Designing an antibody against a phage repressor protein

A single arginine stands in the site considered here on a phage repressor protein. It lies on a strand near the end of the chain, in a surface that mixes lysines and acidic residues with hydrophobic side chains. The binder is an antibody Fv. All structures and judgements of binding below come from computation, with no experiment behind them.

Target sequence: MRNYKLEKLQNGEIFVTSEKGNSMTPLIKSGQKHKLAPVKWEYCNKKDIVYCKVKGNFYTHLVKAKNDDKGLLIGNNKGGTNGWTKQVYGRVIEVL

Starting antibody: VH: EVKLHQSGAELVNPGASVKISCKAPGYTSTIRLIEWVKQRPGHGLEWIGEIKINSGSTNYNEKFKDKATFTADTSSNTAYMQLSSLTSDDSAVYYCAKTYVPYWGQGTTVTVSS VL: DIELTQSPSSMYASLGERVTITCKASQDINNWLNWFQQKPGKSPKTLIYHATKLEDGVPSRFSGSGSGQDYSLIISSLEFEDMGIYYCLQYYSMPFTFGGGTKLELK

Folding the sequences together gives this model.
């Protein structure tokens, strides 16, 4: 299965994308266009919205916490938590 | 296309503060990453840091952490940089730029009088 | 901090000449490098992003190459409007840093 977002981010691209779902409302509404740019997890902070992999699944979710050993704690905007990860590929730099 | 517009030139006394604005007029977007860059004659370009307008989240170049303070106003889609305790070394052109600097504002000249 | 060393610091070249400007990083930056042009009295303009990718609206005579620590900006056939100062920028590691610039003047 191809992950076009991951491929674009690993290729250094800054691009507009969208995804369905309400887990990030009202920050990003279902189908709402947003711009992703490549980033290393070390430069992400609490409240950033990142494109990342947690326990084998990809998310565009919030940074809830940061720890030098564990990376970033990722969760949605509805109180849910995905887990800790250092596998961060991009950040949302604009919502359109 | 988003064009960044910066506030006008500033002539200020040593020890004072100045606040520079950077706005993207005509946009309704709620999240925007803004980079700040300093250019002095003969000294090239220096990255000061960045702010995300929606969240206020920042990353600072350690060299400038005691000099520059970033703030933002989400409702007006405007980023601000305040420079404090000004000295002659702070006389420069300051740019805001969007998205790893592919689009630059027109620059704001700050002159600290002697 | 990652240091970017540009070479040469200045140069003269003739119209139609092939121009190469280099940028050497103090460590591997994985192609997270941009090139800009700044004309006198103007704000910088991005030419190349991610080491090799031409920004929209930039003439095709500009190209970028390199990997790891060694990068180049190439102007295949110099034109009158290409006079100015060229900078590289790395965005691999914060603080982001710029090269010292290369002043390109026409003979």
């Amino acid at each position: 299965m191809r992950n076009y977002k991951l491929e674009k981010l690993q290729n250094g691209e800054i691009f507009v994308t969208s995804e369905k779902g309400n887990s990030m409302t009202p920050l990003i509404k279902s189908g709402q266009k947003h711009k992703l740019a490549p980033v290393k997890w070390e430069y992400c902070n609490k409240k950033d919205i990142v494109y990342c992999k947690v326990k084998g699944n990809f998310y565009t979710h919030l940074v809830k916490a940061k720890n030098d050993d564990k990376g970033l704690l990722i969760g949605n905007n509805k109180g849910g938590t995905n887990g800790w990860t250092k596998q961060v590929y991009g950040r949302v730099i604009e919502v359109l | 296309e988003v064009k960044l517009h910066q506030s006008g030139a500033e002539l200020v006394n040593p020890g004072a503060s100045v606040k520079i604005s950077c706005k993207a007029p005509g946009y309704t977007s709620t999240i925007r990453l803004i980079e700040w860059v300093k250019q002095r004659p003969g000294h090239g370009l220096e990255w000061i840091g960045e702010i995300k307008i929606n969240s206020g989240s920042t990353n600072y170049n350690e060299k400038f952490k005691d000099k520059a303070t970033f703030t933002a106003d989400t409702s007006s889609n405007t980023a601000y940089m305040q420079l404090s305790s000004l000295t002659s070394d702070d006389s420069a052109v300051y740019y805001c730029a969007k998205t790893y600097v592919p689009y630059w504002g027109q620059g704001t000249t700050v002159t600290v009088s002697s | 901090d990652i240091e970017l060393t540009q070479s040469p610091s200045s140069m003269y070249a003739s119209l139609g000449e092939r121009v190469t400007i280099t940028c050497k990083a103090s460590q591997d930056i994985n192609n997270w490098l941009n090139w800009f042009q700044q004309k006198p009295g103007k704000s910088p303009k991005t030419l190349i992003y991610h080491a090799t990718k031409l920004e929209d609206g930039v003439p095709s005579r500009f190209s970028g190459s390199g990997s790891g620590q060694d990068y180049s900006l190439i102007i295949s056939s110099l034109e009158f409007e290409d006079m100015g100062i060229y900078y590289c920028l790395q965005y691999y590691s914060m603080p982001f840093t710029f090269g010292g610039g290369t002043k390109l003047e026409l003979k």

Antibody residues carry H: for the heavy chain or L: for the light chain, numbered sequentially along each. Target residues have no prefix. Each candidate is made from and compared with the template, the best design so far.

We begin with H:T99D in CDR-H3, where the threonine rests against Ile93. By the model, this candidate is far more likely to bind, and it becomes the template. The aspartate still touches Ile93 and adds a salt bridge to Lys35, while CDR-H1 rearranges its contacts. Lys35 also lies near H:Lys98, so a negative charge probably eases that repulsion, outweighing its own closeness to Glu94.

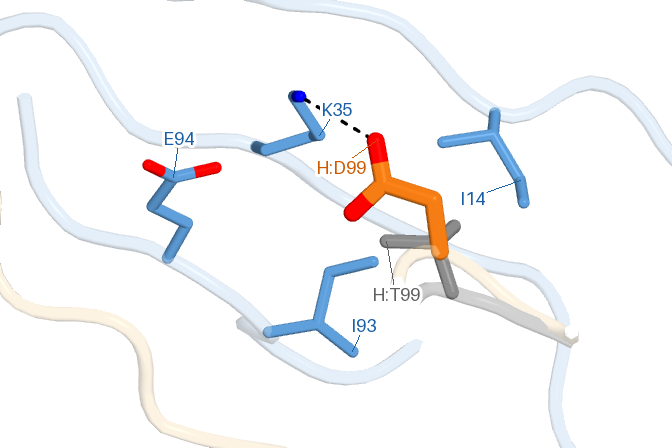
H:T99D among Ile14, Lys35, Ile93 and Glu94, with the old side chain gray, the new one orange and target residues blue. In every panel, a dashed line is a polar contact in that particular model; the text counts only contacts that most of the models share.

The next candidate pairs L:H50F with L:Y92N. The CDR-L2 histidine hydrogen bonds to the Asn11 backbone and lies against Asn11, Gly12 and Glu13; the CDR-L3 tyrosine meets Lys40 through packing and a backbone hydrogen bond. The model finds the pair less likely to bind, so the template stays. Phenylalanine still touches Asn11 and Gly12 but cannot supply the hydrogen bond, while asparagine keeps only the backbone bond to Lys40. Either loss could be responsible.

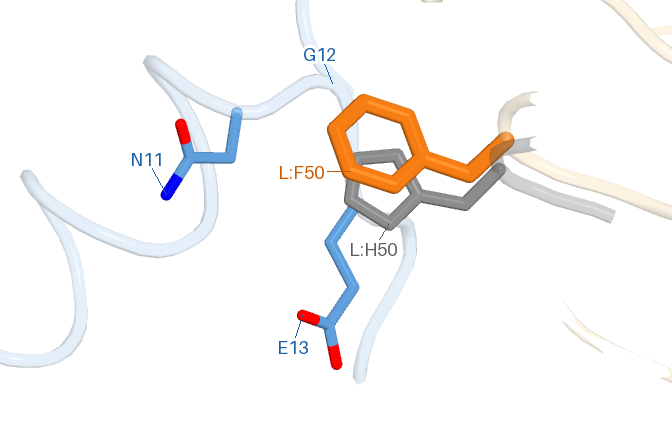
L:H50F beside Asn11, Gly12 and Glu13.

In CDR-H2, H:K52Q replaces a lysine that forms a salt bridge with Asp48 but also sits close to Arg91. The candidate is more likely to bind, by the model, and is carried forward. Glutamine hydrogen bonds to the Val92 backbone, H:Ser57 picks up Asp48, and H:Leu33 regains a backbone bond with Ile93. A neutral, polar side chain seems to suit a spot flanked by opposite charges.

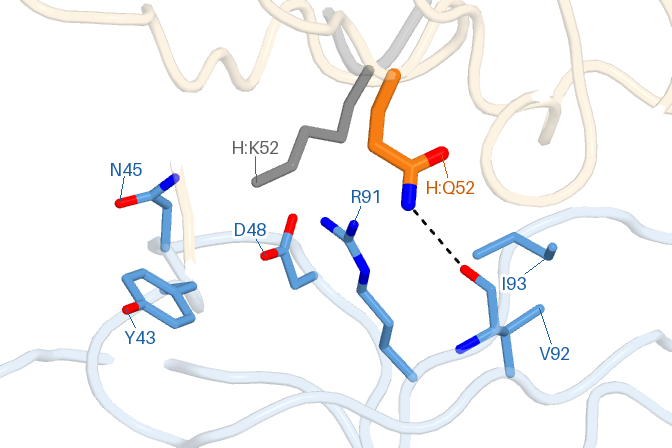
H:K52Q with Asp48, Arg91, Val92 and Ile93.

L:S93D changes a CDR-L3 serine that hydrogen bonds to Tyr43. The modelled likelihood of binding holds steady, and the serine stays. Aspartate preserves the bond, leans on Tyr43 and adds a salt bridge to Lys40. That bridge may only repay the cost of taking two charges partly out of water.

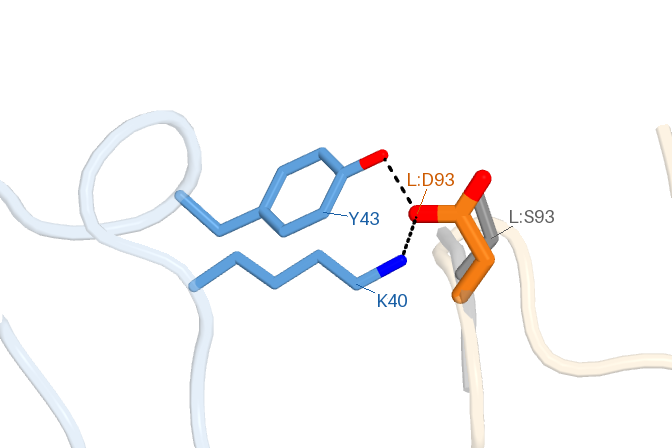
L:S93D beside Lys40 and Tyr43.

H:I31M alters CDR-H1, where isoleucine touches Glu94 and Val95 and bonds to Val95, backbone to backbone. The model rates the candidate about as likely to bind, and it is set aside. Methionine reaches Ile49 and Val92 instead but keeps the backbone bond, apparently trading one patch of packing for an equivalent one.

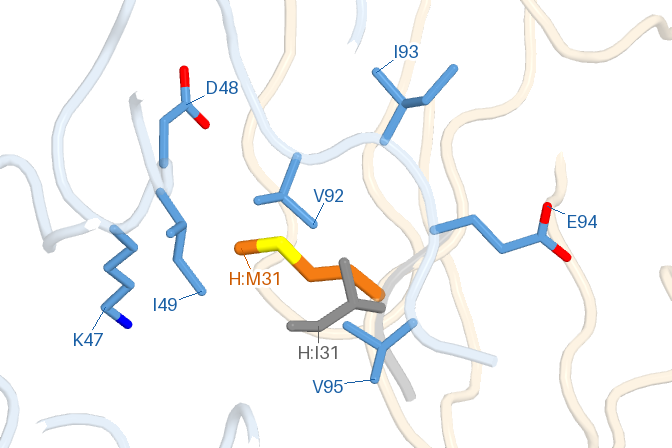
H:I31M with Ile49, Val92, Glu94 and Val95.

H:S29I and L:W32M arrive together. The CDR-H1 serine hydrogen bonds to the Val95 backbone, and the CDR-L1 tryptophan covers Gly12 and Pro38. Binding becomes more likely, by the model, and both substitutions enter the template. Isoleucine finds no lasting target contact, while methionine covers the same two residues as tryptophan. L:His50 gains a bond to the Gly12 backbone, though L:Tyr91 and L:Tyr92 each lose a hydrogen bond. These contacts do not clearly explain the gain, and neither substitution can be credited alone.

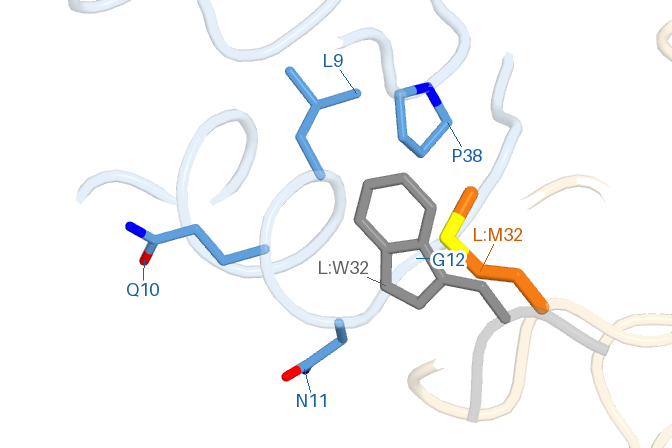
L:W32M near Asn11, Gly12 and Pro38.

L:S93Y puts an aromatic ring in place of the serine bonded to Tyr43. The model sees binding as no more or less likely, so the template stands. The tyrosine gives up that bond and lies against Lys40, to which L:Tyr92 now hydrogen bonds. The gains and the loss seem to balance.

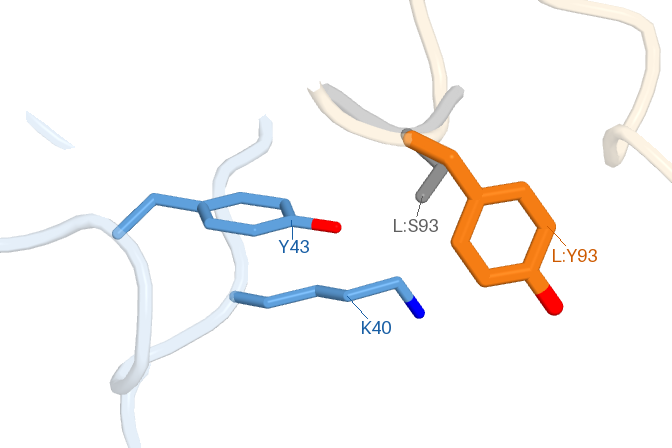
L:S93Y beside Lys40 and Tyr43.

Next door, L:M94F replaces a methionine that packs against Tyr43 and hydrogen bonds to it through the backbone. The predicted chance of binding is essentially unchanged, and methionine stays. Phenylalanine makes both contacts, although L:Ser93 loses its bond to Tyr43. Either large hydrophobic side chain appears to serve.

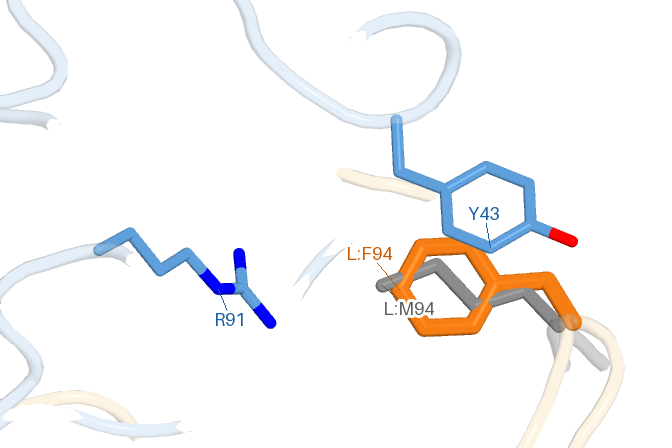
L:M94F with Tyr43 and Arg91.

L:S93L again removes the hydroxyl that bonds to Tyr43. This candidate is about as likely to bind as the template, by the model, and is not kept. Leucine rests against both Lys40 and Tyr43, suggesting that nonpolar contact can stand in for the hydrogen bond.

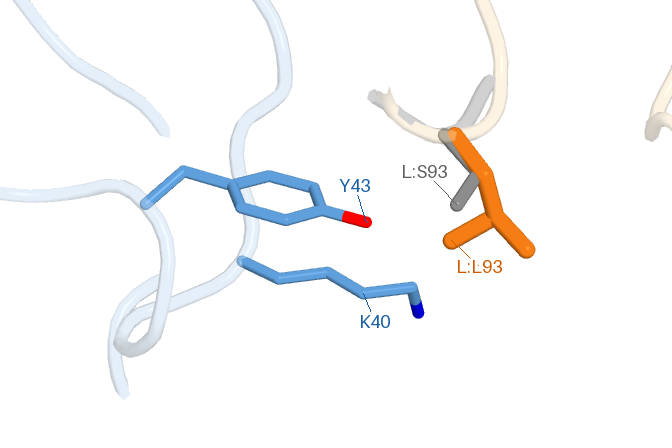
L:S93L beside Lys40 and Tyr43.

H:I31T shrinks the isoleucine, which in this template touches Val92, Glu94 and Val95 and retains its backbone bond to Val95. The modelled prospect of binding stays level, and isoleucine remains. Threonine keeps only the backbone bond. Since all three side chains tried here share that bond and fare alike, their packing probably matters little.

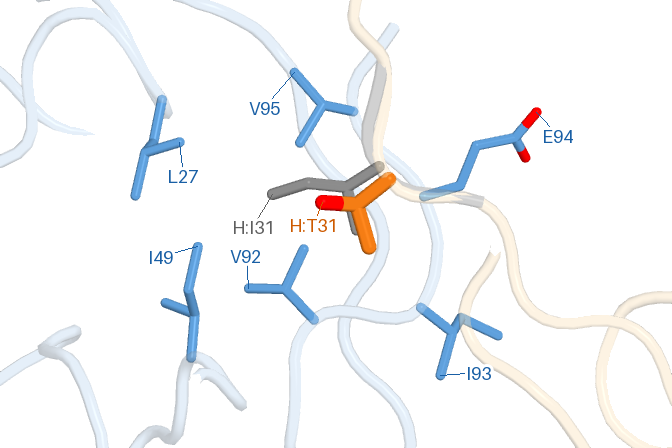
H:I31T with Val92, Glu94 and Val95.

L:S93D now returns on the newer template, where the serine still bonds to Tyr43. Once more the model finds it equally likely to bind, and it is left out. Aspartate again contacts Tyr43 and forms a salt bridge with Lys40. With small, acidic, aromatic and aliphatic residues all comparable, this position looks permissive.

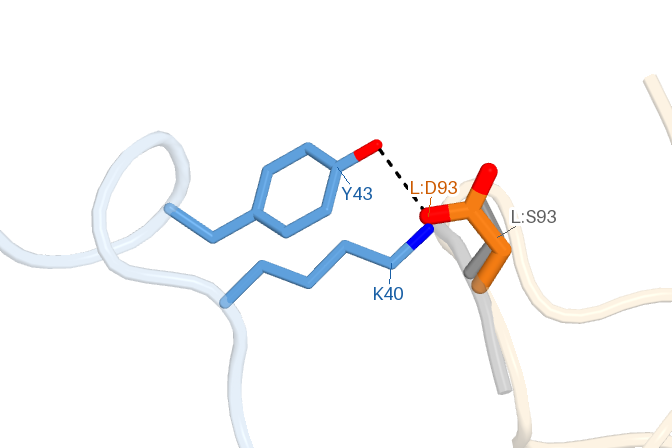
L:S93D on the newer template, beside Lys40 and Tyr43.

H:Q52E swaps amide for acid in the glutamine that bonds to the Val92 backbone. By the model, the candidate is far less likely to bind, so glutamine stays. The complex cannot be placed reliably, leaving no new contacts to interpret. Plausibly, glutamate is repelled by Asp48 and cannot donate a hydrogen bond as the amide can. Of lysine, glutamine and glutamate, the uncharged one fares best.

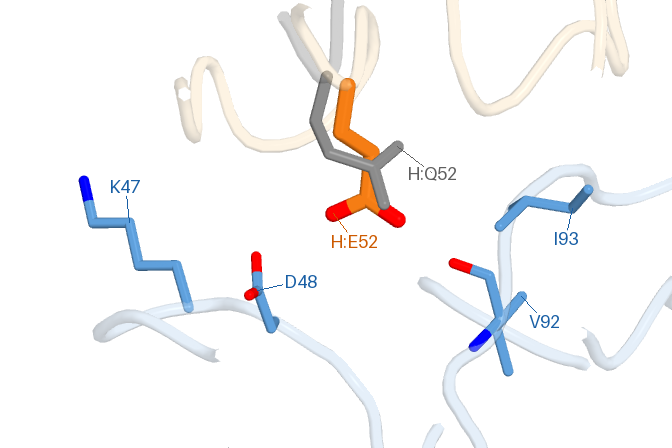
H:Q52E laid onto the template's pose, with Lys47, Asp48, Val92 and Ile93.

Another candidate combines H:S57D and L:Y92S. The CDR-H2 serine hydrogen bonds to Asp48, and the tyrosine lies against Lys40. Binding is far less likely in the model, and both are dropped. The new aspartate faces the like charge of Asp48, the new serine only grazes Lys40 and Tyr43, and H:Gln52 loses its bond to Val92. Repulsion is a reasonable suspect, but its effect cannot be separated from the loss of the ring.

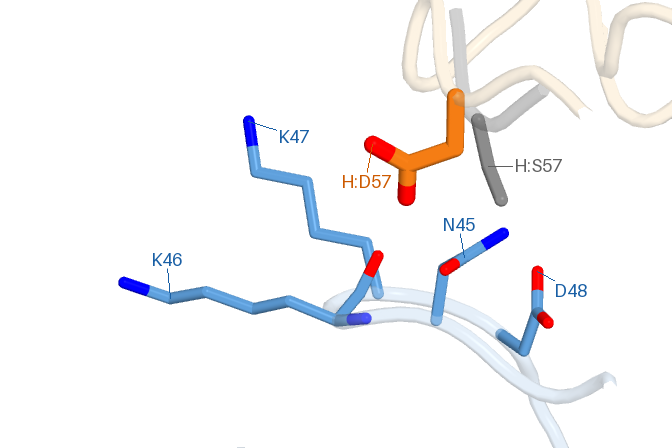
H:S57D with Asn45, Lys46, Lys47 and Asp48.

In CDR-L1, L:N30V replaces an asparagine bonded to the Gln10 backbone. The model makes this candidate neither more nor less likely to bind, and asparagine is retained. Valine merely brushes Gln10, Asn11 and Gly12, so the lost bond is probably worth little.

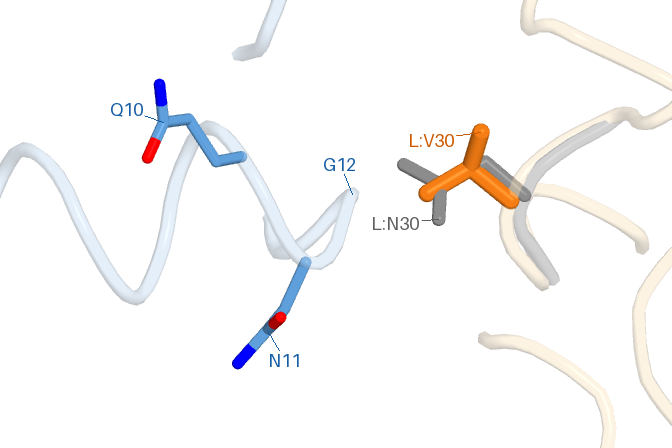
L:N30V near Gln10, Asn11 and Gly12.

L:Y92F removes the hydroxyl from the tyrosine resting on Lys40. The computed likelihood of binding hardly moves, and the template is unchanged. Phenylalanine packs in the same place, so the hydroxyl seems dispensable. Both candidates lacking a ring here fare worse, but each carries a second substitution, so the ring's value remains uncertain.

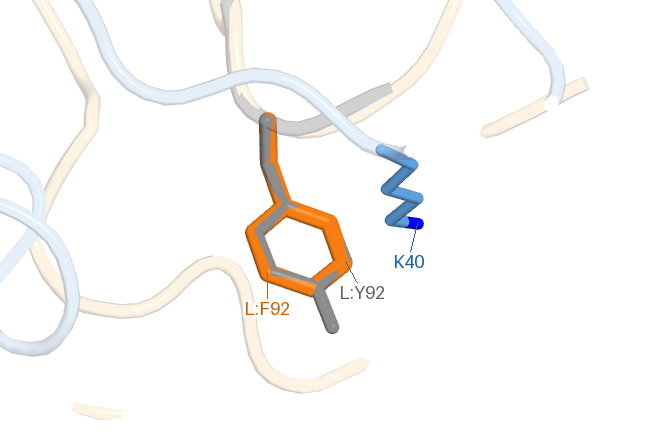
L:Y92F beside Lys40.

H:Y100A trims a CDR-H3 tyrosine that packs against Ile14, Ala37 and Arg91 and hydrogen bonds to Arg91 and the Pro38 backbone. By the model, it is about as likely to bind as the template, which stays. Alanine makes only a faint contact with Ile14. The contacts do not explain this tolerance, a reminder that a well-connected residue need not be essential.

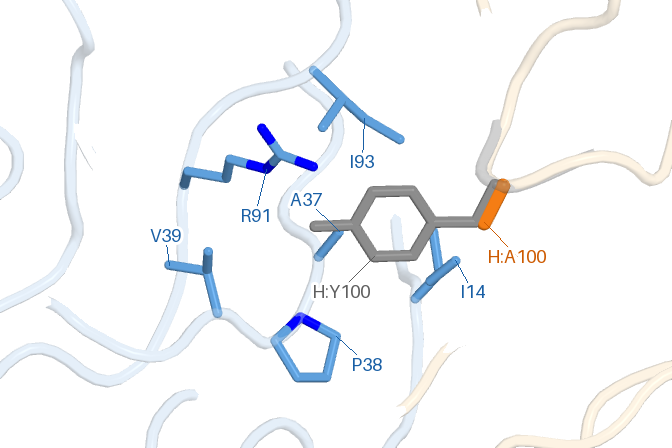
H:Y100A with Ile14, Ala37, Pro38 and Arg91.

The best design overall carries H:T99D, H:K52Q, H:S29I and L:W32M. Its interface is predicted with confidence, and by the model it is far more likely to bind than the starting antibody.

Final antibody: VH: EVKLHQSGAELVNPGASVKISCKAPGYTITIRLIEWVKQRPGHGLEWIGEIQINSGSTNYNEKFKDKATFTADTSSNTAYMQLSSLTSDDSAVYYCAKDYVPYWGQGTTVTVSS VL: DIELTQSPSSMYASLGERVTITCKASQDINNMLNWFQQKPGKSPKTLIYHATKLEDGVPSRFSGSGSGQDYSLIISSLEFEDMGIYYCLQYYSMPFTFGGGTKLELK

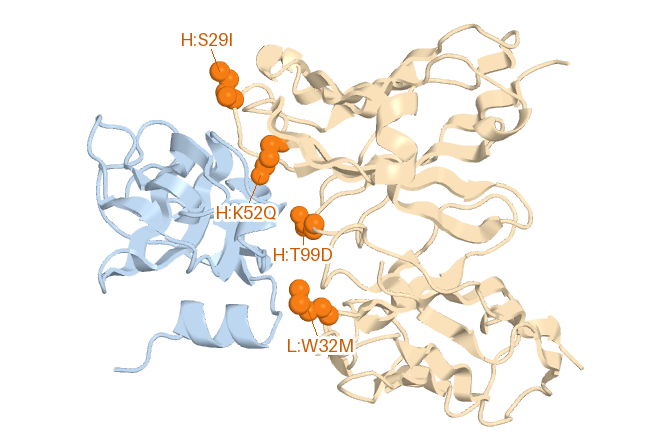
The whole final complex, with the target pale blue, the binder pale orange and side chains that differ from the start as orange spheres.

For this target, the predictions most clearly favor an acidic side chain at H:99, facing Lys35, and a neutral hydrogen bond donor at H:52, between Asp48 and Arg91. Around these, the modelled interface uses backbone bonds from H:Ile31 and H:Leu33 to Val95 and Ile93, and salt bridges from H:Glu50 to Arg91 and from H:Arg32 and H:Lys98 to Glu94, though their individual worth is untested. Isoleucine at H:29 and methionine at L:32 are favored as a pair.

More tentatively, the predictions favor keeping serine at H:57, histidine at L:50 and an aromatic ring at L:92 against Lys40. They tolerate the alternatives tried at H:31, H:100, L:30, L:93 and L:94, without rewarding extra contacts there. What they disfavor most is new negative charge near Asp48, clearly at H:52 and possibly at H:57.